# Designing an antibody against ribosomal protein bS6

The surface our antibody covers on bS6, a protein of the bacterial small ribosomal subunit, consists mostly of beta strands and neighbouring loops. It mixes hydrophobic side chains with charged ones, many of them basic.

Target sequence: MRRYESVFVINPDLMDAEIEATIDKFTGIISSQDGTLFNRENWGRRKLAYRIQKFTRGYYVLTDFAGEPAVVSELERNYKLDDRIIRFLTIKTSDRVDLEAIKAELAAKPAALPEAEKPADESKTPVPVEAIESSGETPETEV

Starting antibody Fv: VH: QVQLQQWGAGLLKPSETLSLTCGVYGEPSFGYFWSWVRQPPGKRLEWIGEIDFWRSTNYHPSLKSRVTISLDMSKNQFSLNLTSVTAADTAVYFCAREDLRLLGALDPWGQGTLVTVSS VL: DIQMTQSPSFVSASVGDRVTITCRASQGIESFLAWYQQKPGKAPKLVIYAASNLGSGVPSRFSGSGSGTEFTLTISSLQPEDFATYYCQHDYTLISFGQGTKLEIK

The predicted pose of the binder on its target:
């Protein structure tokens, strides 16, 4: 089991509900391939360093997960097939997963700076520590 | 904590190429742009350009023809080359991490390198 | 591109004073604005990010507000260590900085 970070950039012109559905699709692929999602950061609409297709901005999402290489293969296969994905990059951050170190890392992260202006759905999401052992229940892996 | 340290030659003659390197130390994390900023003595900060993980670059329009920013992921380093320097390129040069989560705030900064272009 | 204009260019104030610095963008930049403190011979230090959030280790006497085109940095009770030049910066498109505001303690 290895640790990965995957950033994907979504078409910024989509409605917020469709952006959320897109995020749910790709995080769902991680869990459907028996990966463990540790953290997901929605950075929102940001500039692109270079015009990609017709876009100068994109909606950035970072995921941090563990799994077998097949998780990455399936994730990237689905990125390539989905017209909503402008860009993506997945890297391996560790050859071995230390769950206790990751739990400690994630527990420190939520205490840093709360983002009070956009709180709504986060109050109902699982505690980051539990996300290490749980898989997302969203099964959507198709285009 | 992420730290940036920079190095490179600080004294150049006109027409030479400025070459600086910034090393990234600390926690690995992705989702950043890597920027170079300069400050002529007694003047305002001037953004030079940036590079992302796809090695896509954005440059200030006035420098675009002379500037190259490169990323070496294996060494956790990014670099600045500025060709055909003149006295107007005399400045303190900083590398900085551009954090998309902070809506593009630059944090941390390198220690700065004074580059002087003599006549 | 987007021009950032700071006012005033220079402030002379006493310890304990409330100081406000304004930054104006030539176009809307939402909340893509940061404030930096720079002391002579040093790299800038992040004070405020995303218009209103304190940078790490920044005293609570610093605050930021605004969105769109008009932004302010406020120091509620000026301390001797607050002598510096302050810059605003946007990252909505290509990064640019304001011209700076030099704050001197009387």
């Amino acid at each position: 089991m290895r640790r990965y970070e995957s950033v994907f950039v979504i078409n910024p012109d989509l409605m917020d509900a469709e952006i959320e559905a897109t995020i749910d699709k790709f995080t769902g692929i991680i869990s459907s391939q028996d990966g463990t999602l540790f953290n997901r950061e929605n950075w929102g609409r940001r500039k692109l360093a270079y015009r990609i297709q017709k876009f100068t901005r994109g909606y950035y999402v970072l995921t941090d997960f563990a799994g077998e290489p097949a998780v990455v293969s399936e994730l990237e296969r689905n990125y390539k097939l989905d017209d909503r994905i402008i860009r993506f990059l997945t890297i391996k951050t560790s050859d071995r997963v230390d769950l206790e170190a990751i739990k400690a890392e994630l527990a420190a992260k939520p205490a840093a700076l709360p983002e009070a202006e956009k709180p709504a759905d986060e109050s109902k999401t699982p505690v980051p520590v539990e996300a290490i052992e749980s898989s997302g229940e969203t099964p959507e892996t198709e285009v | 904590q992420v730290q940036l340290q920079q190095w490179g030659a600080g004294l150049l003659k006109p027409s030479e190429t400025l070459s600086l390197t910034c090393g990234v130390y600390g926690e690995p994390s992705f989702g950043y742009f890597w920027s170079w900023v300069r400050q002529p003595p007694g003047k305002r900060l001037e953004w030079i350009g940036e590079i992302d993980f796809w090695r896509s670059t954005n440059y200030h329009p006035s420098l675009k023809s002379r500037v190259t920013i490169s990323l070496d992921m294996s060494k956790n380093q990014f670099s600045l080359n500025l060709t055909s320097v003149t006295a107007a390129d005399t400045a303190v040069y900083f590398c900085a991490r551009e954090d998309l989560r902070l809506l593009g705030a630059l944090d941390p900064w390198g220690q700065g390198t004074l580059v002087t272009v003599s006549s | 591109d987007i021009q950032m204009t700071q006012s005033p260019s220079f402030v002379s104030a006493s310890v304990g004073d409330r100081v406000t610095i304004t930054c104006r963008a030539s176009q809307g930049i939402e909340s893509f604005l940061a404030w930096y403190q720079q002391k002579p011979g040093k790299a800038p230090k992040l004070v405020i990010y995303a218009a209103s959030n304190l940078g790490s280790g920044v005293p609570s006497r610093f605050s930021g507000s605004g969105s769109g085109t008009e932004f302010t940095l406020t120091i509620s009770s000026l301390q001797p260590e607050d002598f510096a030049t302050y810059y605003c910066q946007h990252d909505y498109t290509l990064i640019s900085f304001g011209q700076g505001t030099k704050l001197e303690i009387k």

The structures and binding outcomes here are all predictions, with no experimental measurements behind them. H: and L: mark the antibody's heavy and light chains, and unprefixed residues belong to the target. Numbering is sequential along each chain. Each design is compared with the parent, the best design so far.

## H:S56Y and L:L54F

Binding-wise, this variant is predicted to be about unchanged. In CDR-H2, H:Ser56 hydrogen-bonds to Arg87, whereas tyrosine packs against Arg87 and Tyr50, perhaps an even trade. Neither residue at L:54 makes a lasting contact. The parent stays.

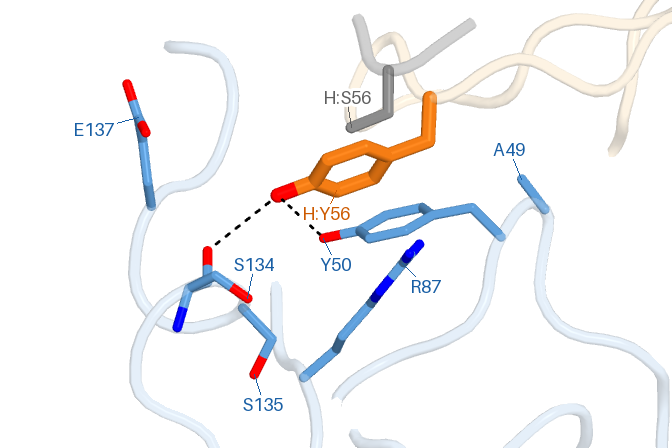
H:S56Y near Tyr50 and Arg87, with the old side chain gray, the new one orange and target residues blue. These views use one predicted model apiece and draw its polar contacts as dashes; the text follows the consensus of the predictions, so the two can differ.

## H:F33W and H:W54F

Here's the takeaway for this pair: predicted binding improves. In CDR-H1, H:Trp33 covers Lys47, Leu48 and Ala49, as phenylalanine did. The smaller ring at H:54 gives up Tyr60 and a hydrogen bond to the Phe88 backbone, but reaches Val9. Next door, H:Phe53 moves from Leu89 to Val7, Trp43 and Tyr60. The aromatic rings may fit better together, though neither substitution is tested alone. Both carry forward.

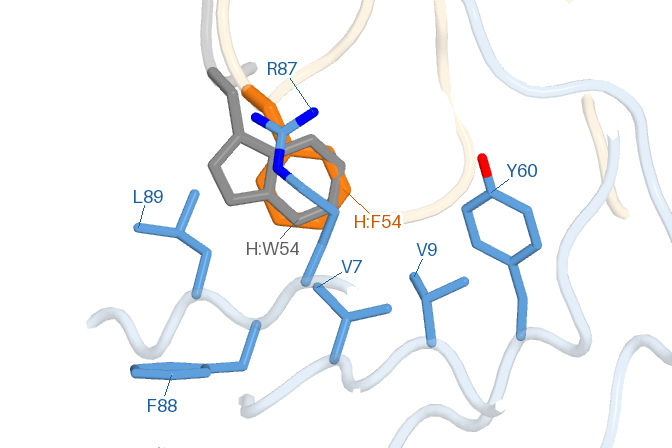
H:W54F among Val7, Val9, Tyr60, Arg87, Phe88 and Leu89.

## H:G31W, H:D52W and H:R101N

This combination is worth a look because it sharply impairs predicted binding. In the parent, H:Gly31 grazes Trp43, H:Asp52 rests on Ala49, and H:Arg101 of CDR-H3 forms a salt bridge with Glu41. The variant has no reliable modelled pose, so crowding by the tryptophans and loss of the bridge are only guesses. We keep the parent.

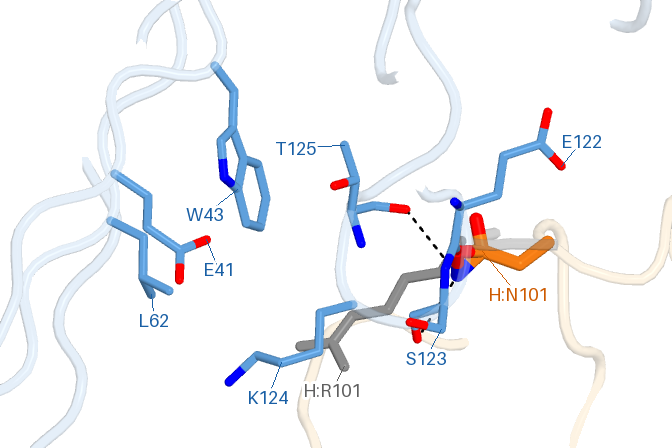
H:R101N with Glu41, Trp43 and Leu62.

## H:R101Y, H:L103Q and L:S31N

Predicted affinity following these substitutions turns out lower. H:Tyr101 still packs on Trp43, but a hydrogen bond replaces the salt bridge to Glu41. H:Gln103 hydrogen-bonds to Arg46, which leucine only brushed, while L:31 stays out of steady contact. The pose shifts, and the new bonds may not repay the lost charge pair. None is kept.

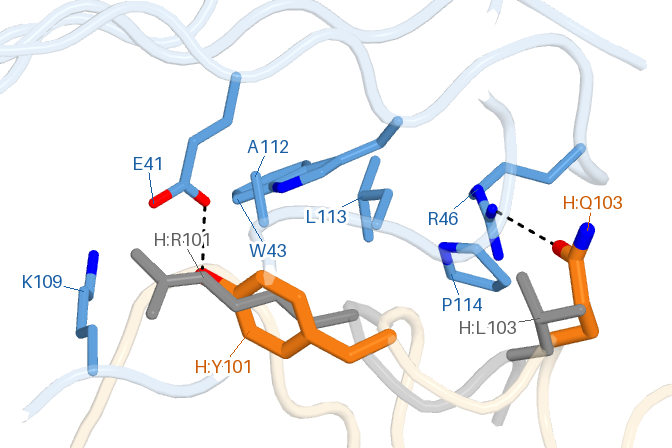
H:R101Y and H:L103Q near Glu41, Trp43, Arg46 and Leu113.

## H:S29N, L:Y92D and L:I95Q

Binding-wise, this variant is predicted to be severely impaired. In CDR-L3, L:Tyr92 packs against Arg57 and hydrogen-bonds to it through the backbone. Aspartate substitutes a salt bridge, the pose shifts, and L:Phe32 leaves Arg46. H:Asn29 loses a faint contact with Glu5, and L:95 remains marginal beside Lys47. The missing ring is a plausible culprit. The parent stands.

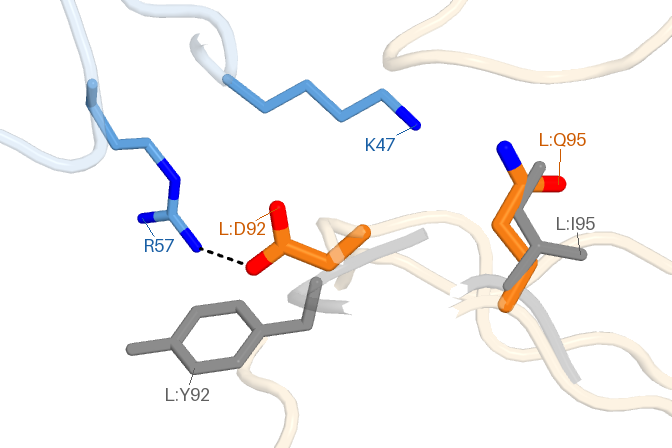
L:Y92D and L:I95Q beside Lys47 and Arg57, with the old binder laid onto the new pose.

## H:G31V and L:T93Q

The takeaway here is that predicted binding deteriorates. Valine adds packing on Trp43 and Leu62, and L:Gln93 retains the backbone hydrogen bond to Lys47. However, the pose shifts, with H:Phe30 losing Leu62 and H:Phe54 losing Val7. The branched side chain may gain contacts at its neighbours' expense. Both substitutions are dropped.

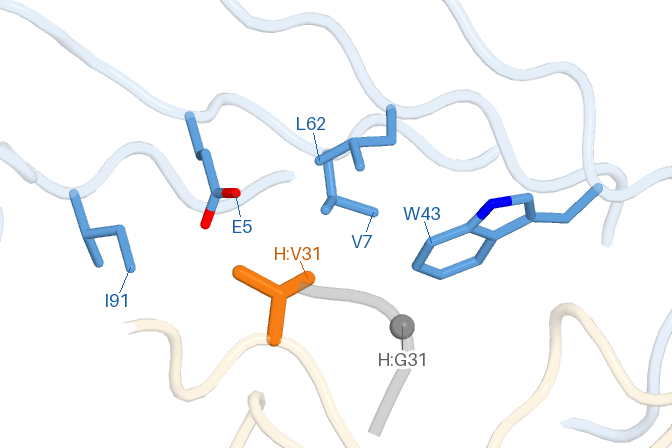
H:G31V near Trp43 and Leu62, with the old binder laid onto the new pose.

## H:L100V and H:L103E

This CDR-H3 pair deserves a look because it greatly impairs predicted binding. H:Leu100 packs on Trp43 and Tyr60 and makes a backbone hydrogen bond to Arg46. In the shifted pose, the shorter valine loses all of these and simply rests on Arg46. H:Glu103 gains a salt bridge to Arg46, apparently too little compensation. The parent remains.

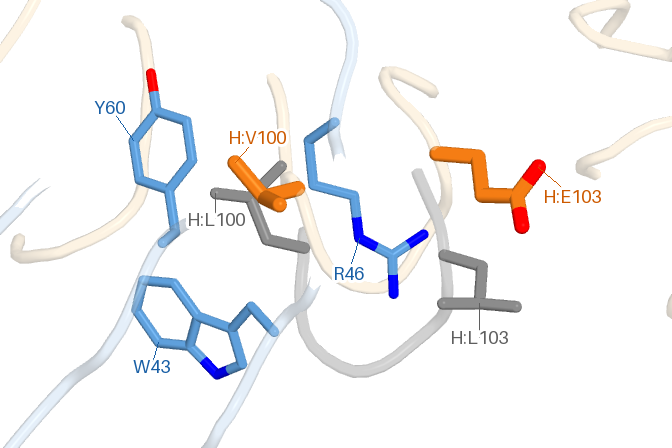
H:L100V and H:L103E with Trp43, Arg46 and Tyr60.

## L:T93D

Predicted affinity following L:T93D turns out about unchanged. Both residues hydrogen-bond to Lys47 through the backbone, which may explain the tolerance. Elsewhere, H:Asp52 gains a salt bridge to Arg87 and H:Leu103 packs on Arg46, without evident benefit. We retain threonine.

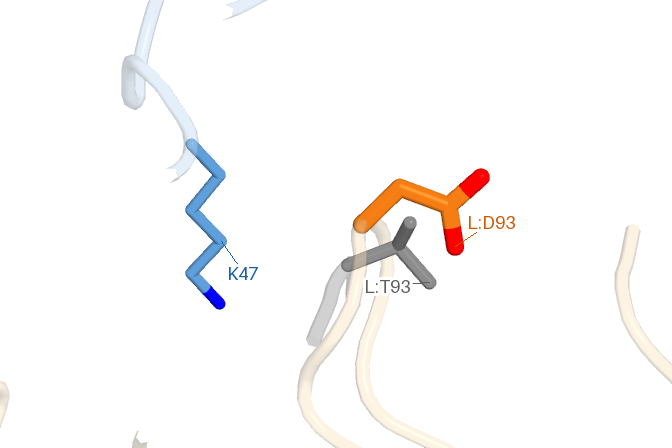
L:T93D beside Lys47.

## H:G31P

Binding-wise, the H:G31P variant is predicted to be greatly improved. Proline packs on Trp43, which glycine only grazed, and the pose adjusts so that H:Leu103 packs on Arg46. The valine design made these contacts too, so they cannot be the whole explanation. Proline's compact ring restricts the backbone and may hold CDR-H1 in a suitable shape without displacing its neighbours. This becomes the parent.

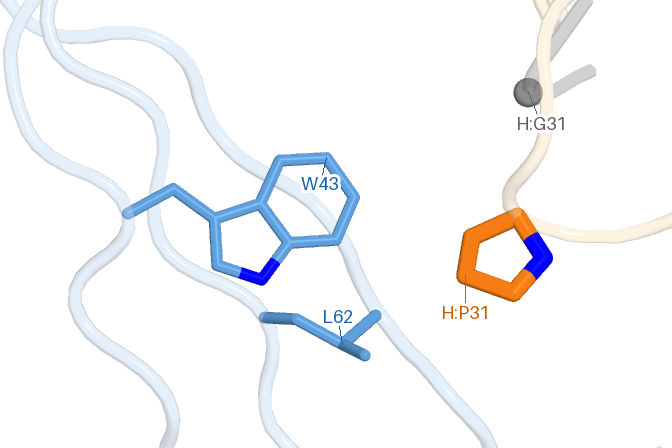
H:G31P with Trp43 and Leu62.

## H:F54I and H:N58S

The takeaway for this CDR-H2 pair is that predicted binding deteriorates sharply. Isoleucine keeps Arg87 and Leu89 but loses Val7, Val9 and Phe88. H:Ser58 preserves the hydrogen bond to the Ala49 backbone without asparagine's packing. The pose shifts, and H:Phe53 leaves Trp43. Spanning these strands probably takes a broad ring. Neither substitution is kept.

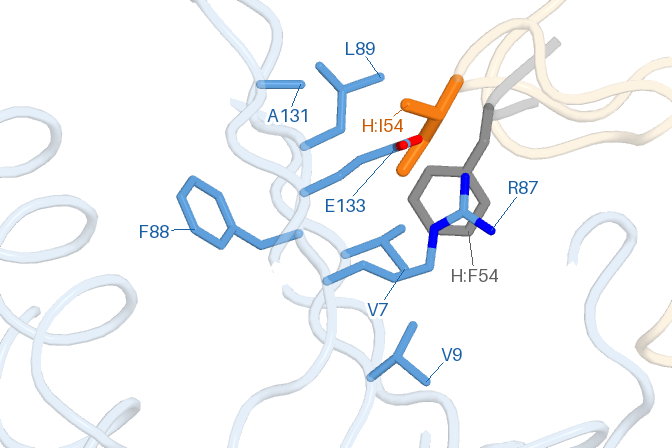
H:F54I facing Val7, Val9, Arg87, Phe88 and Leu89.

## H:N58Y, H:R101T and H:L103F

This trio merits a look because it impairs predicted binding. H:Tyr58 packs on Ala49 but loses the hydrogen bond to its backbone. H:Thr101 keeps Trp43 but loses the Glu41 salt bridge. H:Phe103 adds Ala116 to its Arg46 contact, and the pose shifts. Extra packing seems a poor replacement for these polar contacts, and the parent stays.

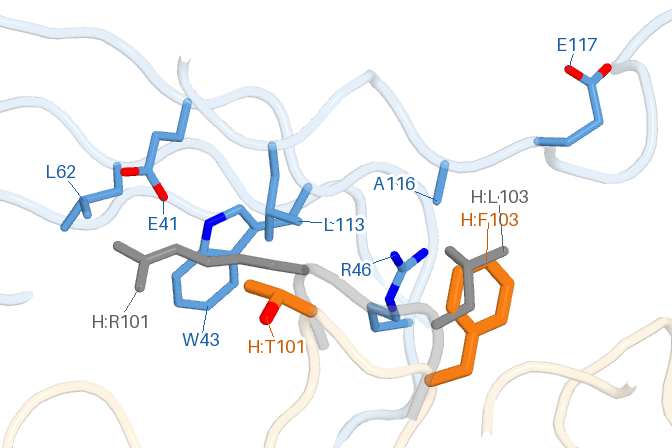
H:R101T and H:L103F near Glu41, Trp43, Arg46 and Ala116.

## H:F30W, H:L102I and L:L94K

Predicted affinity following these substitutions turns out higher. Like phenylalanine, H:Trp30 packs on Glu5, Val7, Leu89 and Ile91. It gives up Leu62 but hydrogen-bonds to Glu5, as an indole NH can and a phenyl ring cannot. H:102 still only skims Leu113, and L:94 makes no lasting contact. Tryptophan is the likeliest contributor, though it is not isolated. All three carry forward.

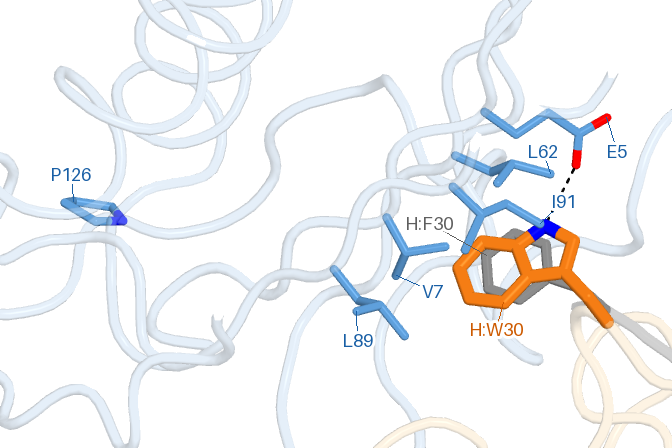
H:F30W among Glu5, Val7, Leu62, Leu89 and Ile91.

## H:F53L, L:Y92N and L:I95L

Binding-wise, this variant is predicted to be much impaired. H:Leu53 abandons Val7, Trp43 and Tyr60 and merely brushes Leu89. L:Asn92 hydrogen-bonds to Arg57 without tyrosine's packing, and L:Thr93 loses its bond to Lys47. L:95 stays peripheral. Removing either aromatic ring could account for the decline. We keep the parent.

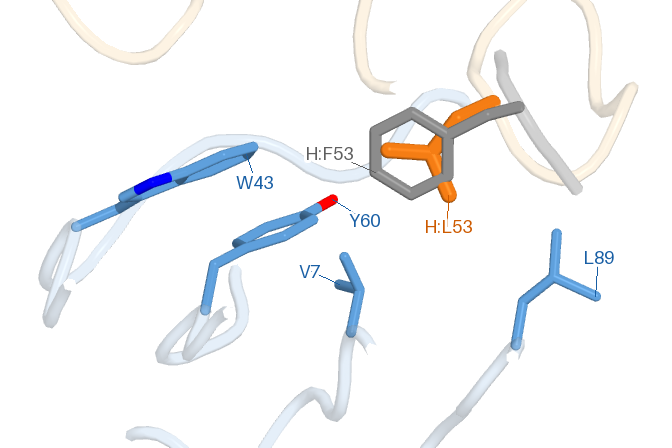
H:F53L with Val7, Trp43, Tyr60 and Leu89.

## H:W30Y and L:Y92E

Here the takeaway is that predicted binding deteriorates badly. H:Tyr30 preserves the packing and exchanges the Glu5 hydrogen bond for bonds to the Val7 and Leu89 backbone. L:Glu92 trades tyrosine's packing and backbone bond for a salt bridge to Arg57, and L:Thr93 again loses its bond to Lys47. Repeated declines when L:Tyr92 is replaced point to that position, although other substitutions always accompany the change. The parent stands.

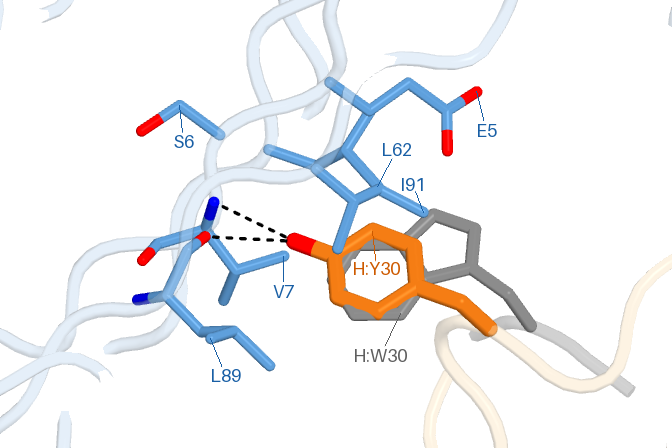
H:W30Y among Glu5, Val7, Leu89 and Ile91.

## H:S56A, H:L100P and L:Y49R

This set is worth examining because it impairs predicted binding. H:Ala56 loses the Arg87 hydrogen bond and packing on Tyr50. H:Pro100 keeps Trp43 and the backbone bond to Arg46, but no longer packs on Arg46 or Tyr60. In the framework, L:Arg49 loses tyrosine's contact with Leu113. L:Asp91 also loses its salt bridge to Lys47. The cost may be shared among these losses, and none of the substitutions is kept.

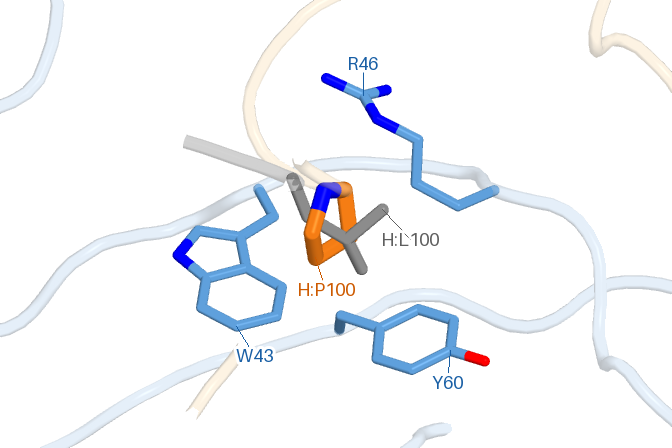
H:L100P with Trp43, Arg46 and Tyr60.

## What this target wants from a binder

The best design carries H:F30W, H:G31P, H:F33W, H:W54F, H:L102I and L:L94K. It is predicted to bind far better than the starting antibody, with a confidently modelled interface.

Final antibody Fv: VH: QVQLQQWGAGLLKPSETLSLTCGVYGEPSWPYWWSWVRQPPGKRLEWIGEIDFFRSTNYHPSLKSRVTISLDMSKNQFSLNLTSVTAADTAVYFCAREDLRILGALDPWGQGTLVTVSS VL: DIQMTQSPSFVSASVGDRVTITCRASQGIESFLAWYQQKPGKAPKLVIYAASNLGSGVPSRFSGSGSGTEFTLTISSLQPEDFATYYCQHDYTKISFGQGTKLEIK

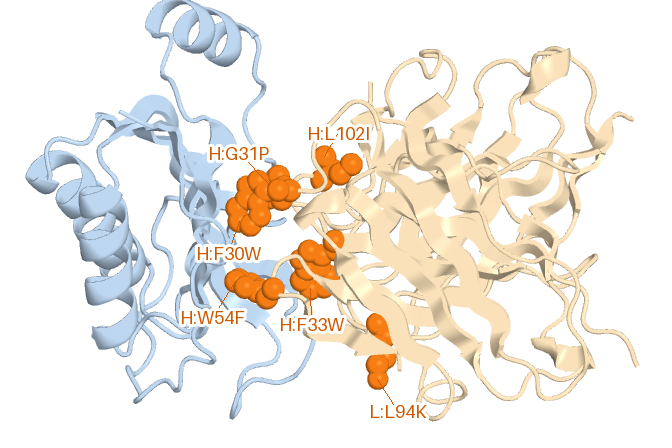
The final complex, with the target pale blue, the binder pale orange and side chains that differ from the start as orange spheres.

The predictions favor aromatic cover for the strands: tryptophan at H:30 beside Glu5, and phenylalanines at H:53 and H:54 over Val7, Val9, Trp43, Tyr60 and Leu89. Proline at H:31, against Trp43, is the only substitution shown to help on its own. Leucine at H:100 has the reach to bridge Trp43, Arg46 and Tyr60.

Around this core, the favored designs hold Lys47 with H:Trp33 and the acidic H:Glu50, H:Glu98 and L:Asp91, a group whose acids are never varied. They also keep H:Arg101 paired with Glu41, H:Asn58 bonded to the Ala49 backbone, and L:Tyr92 against Arg57. H:56 and L:93 tolerate some change.

The predictions disfavor aliphatic replacements for the CDR-H2 rings, shorter side chains at H:100 and neutral ones at H:101, though all of this evidence comes from combined substitutions. They also caution against giving up established packing to place an acid beside a target arginine: designs that make this trade gain a salt bridge yet are predicted to bind much more weakly.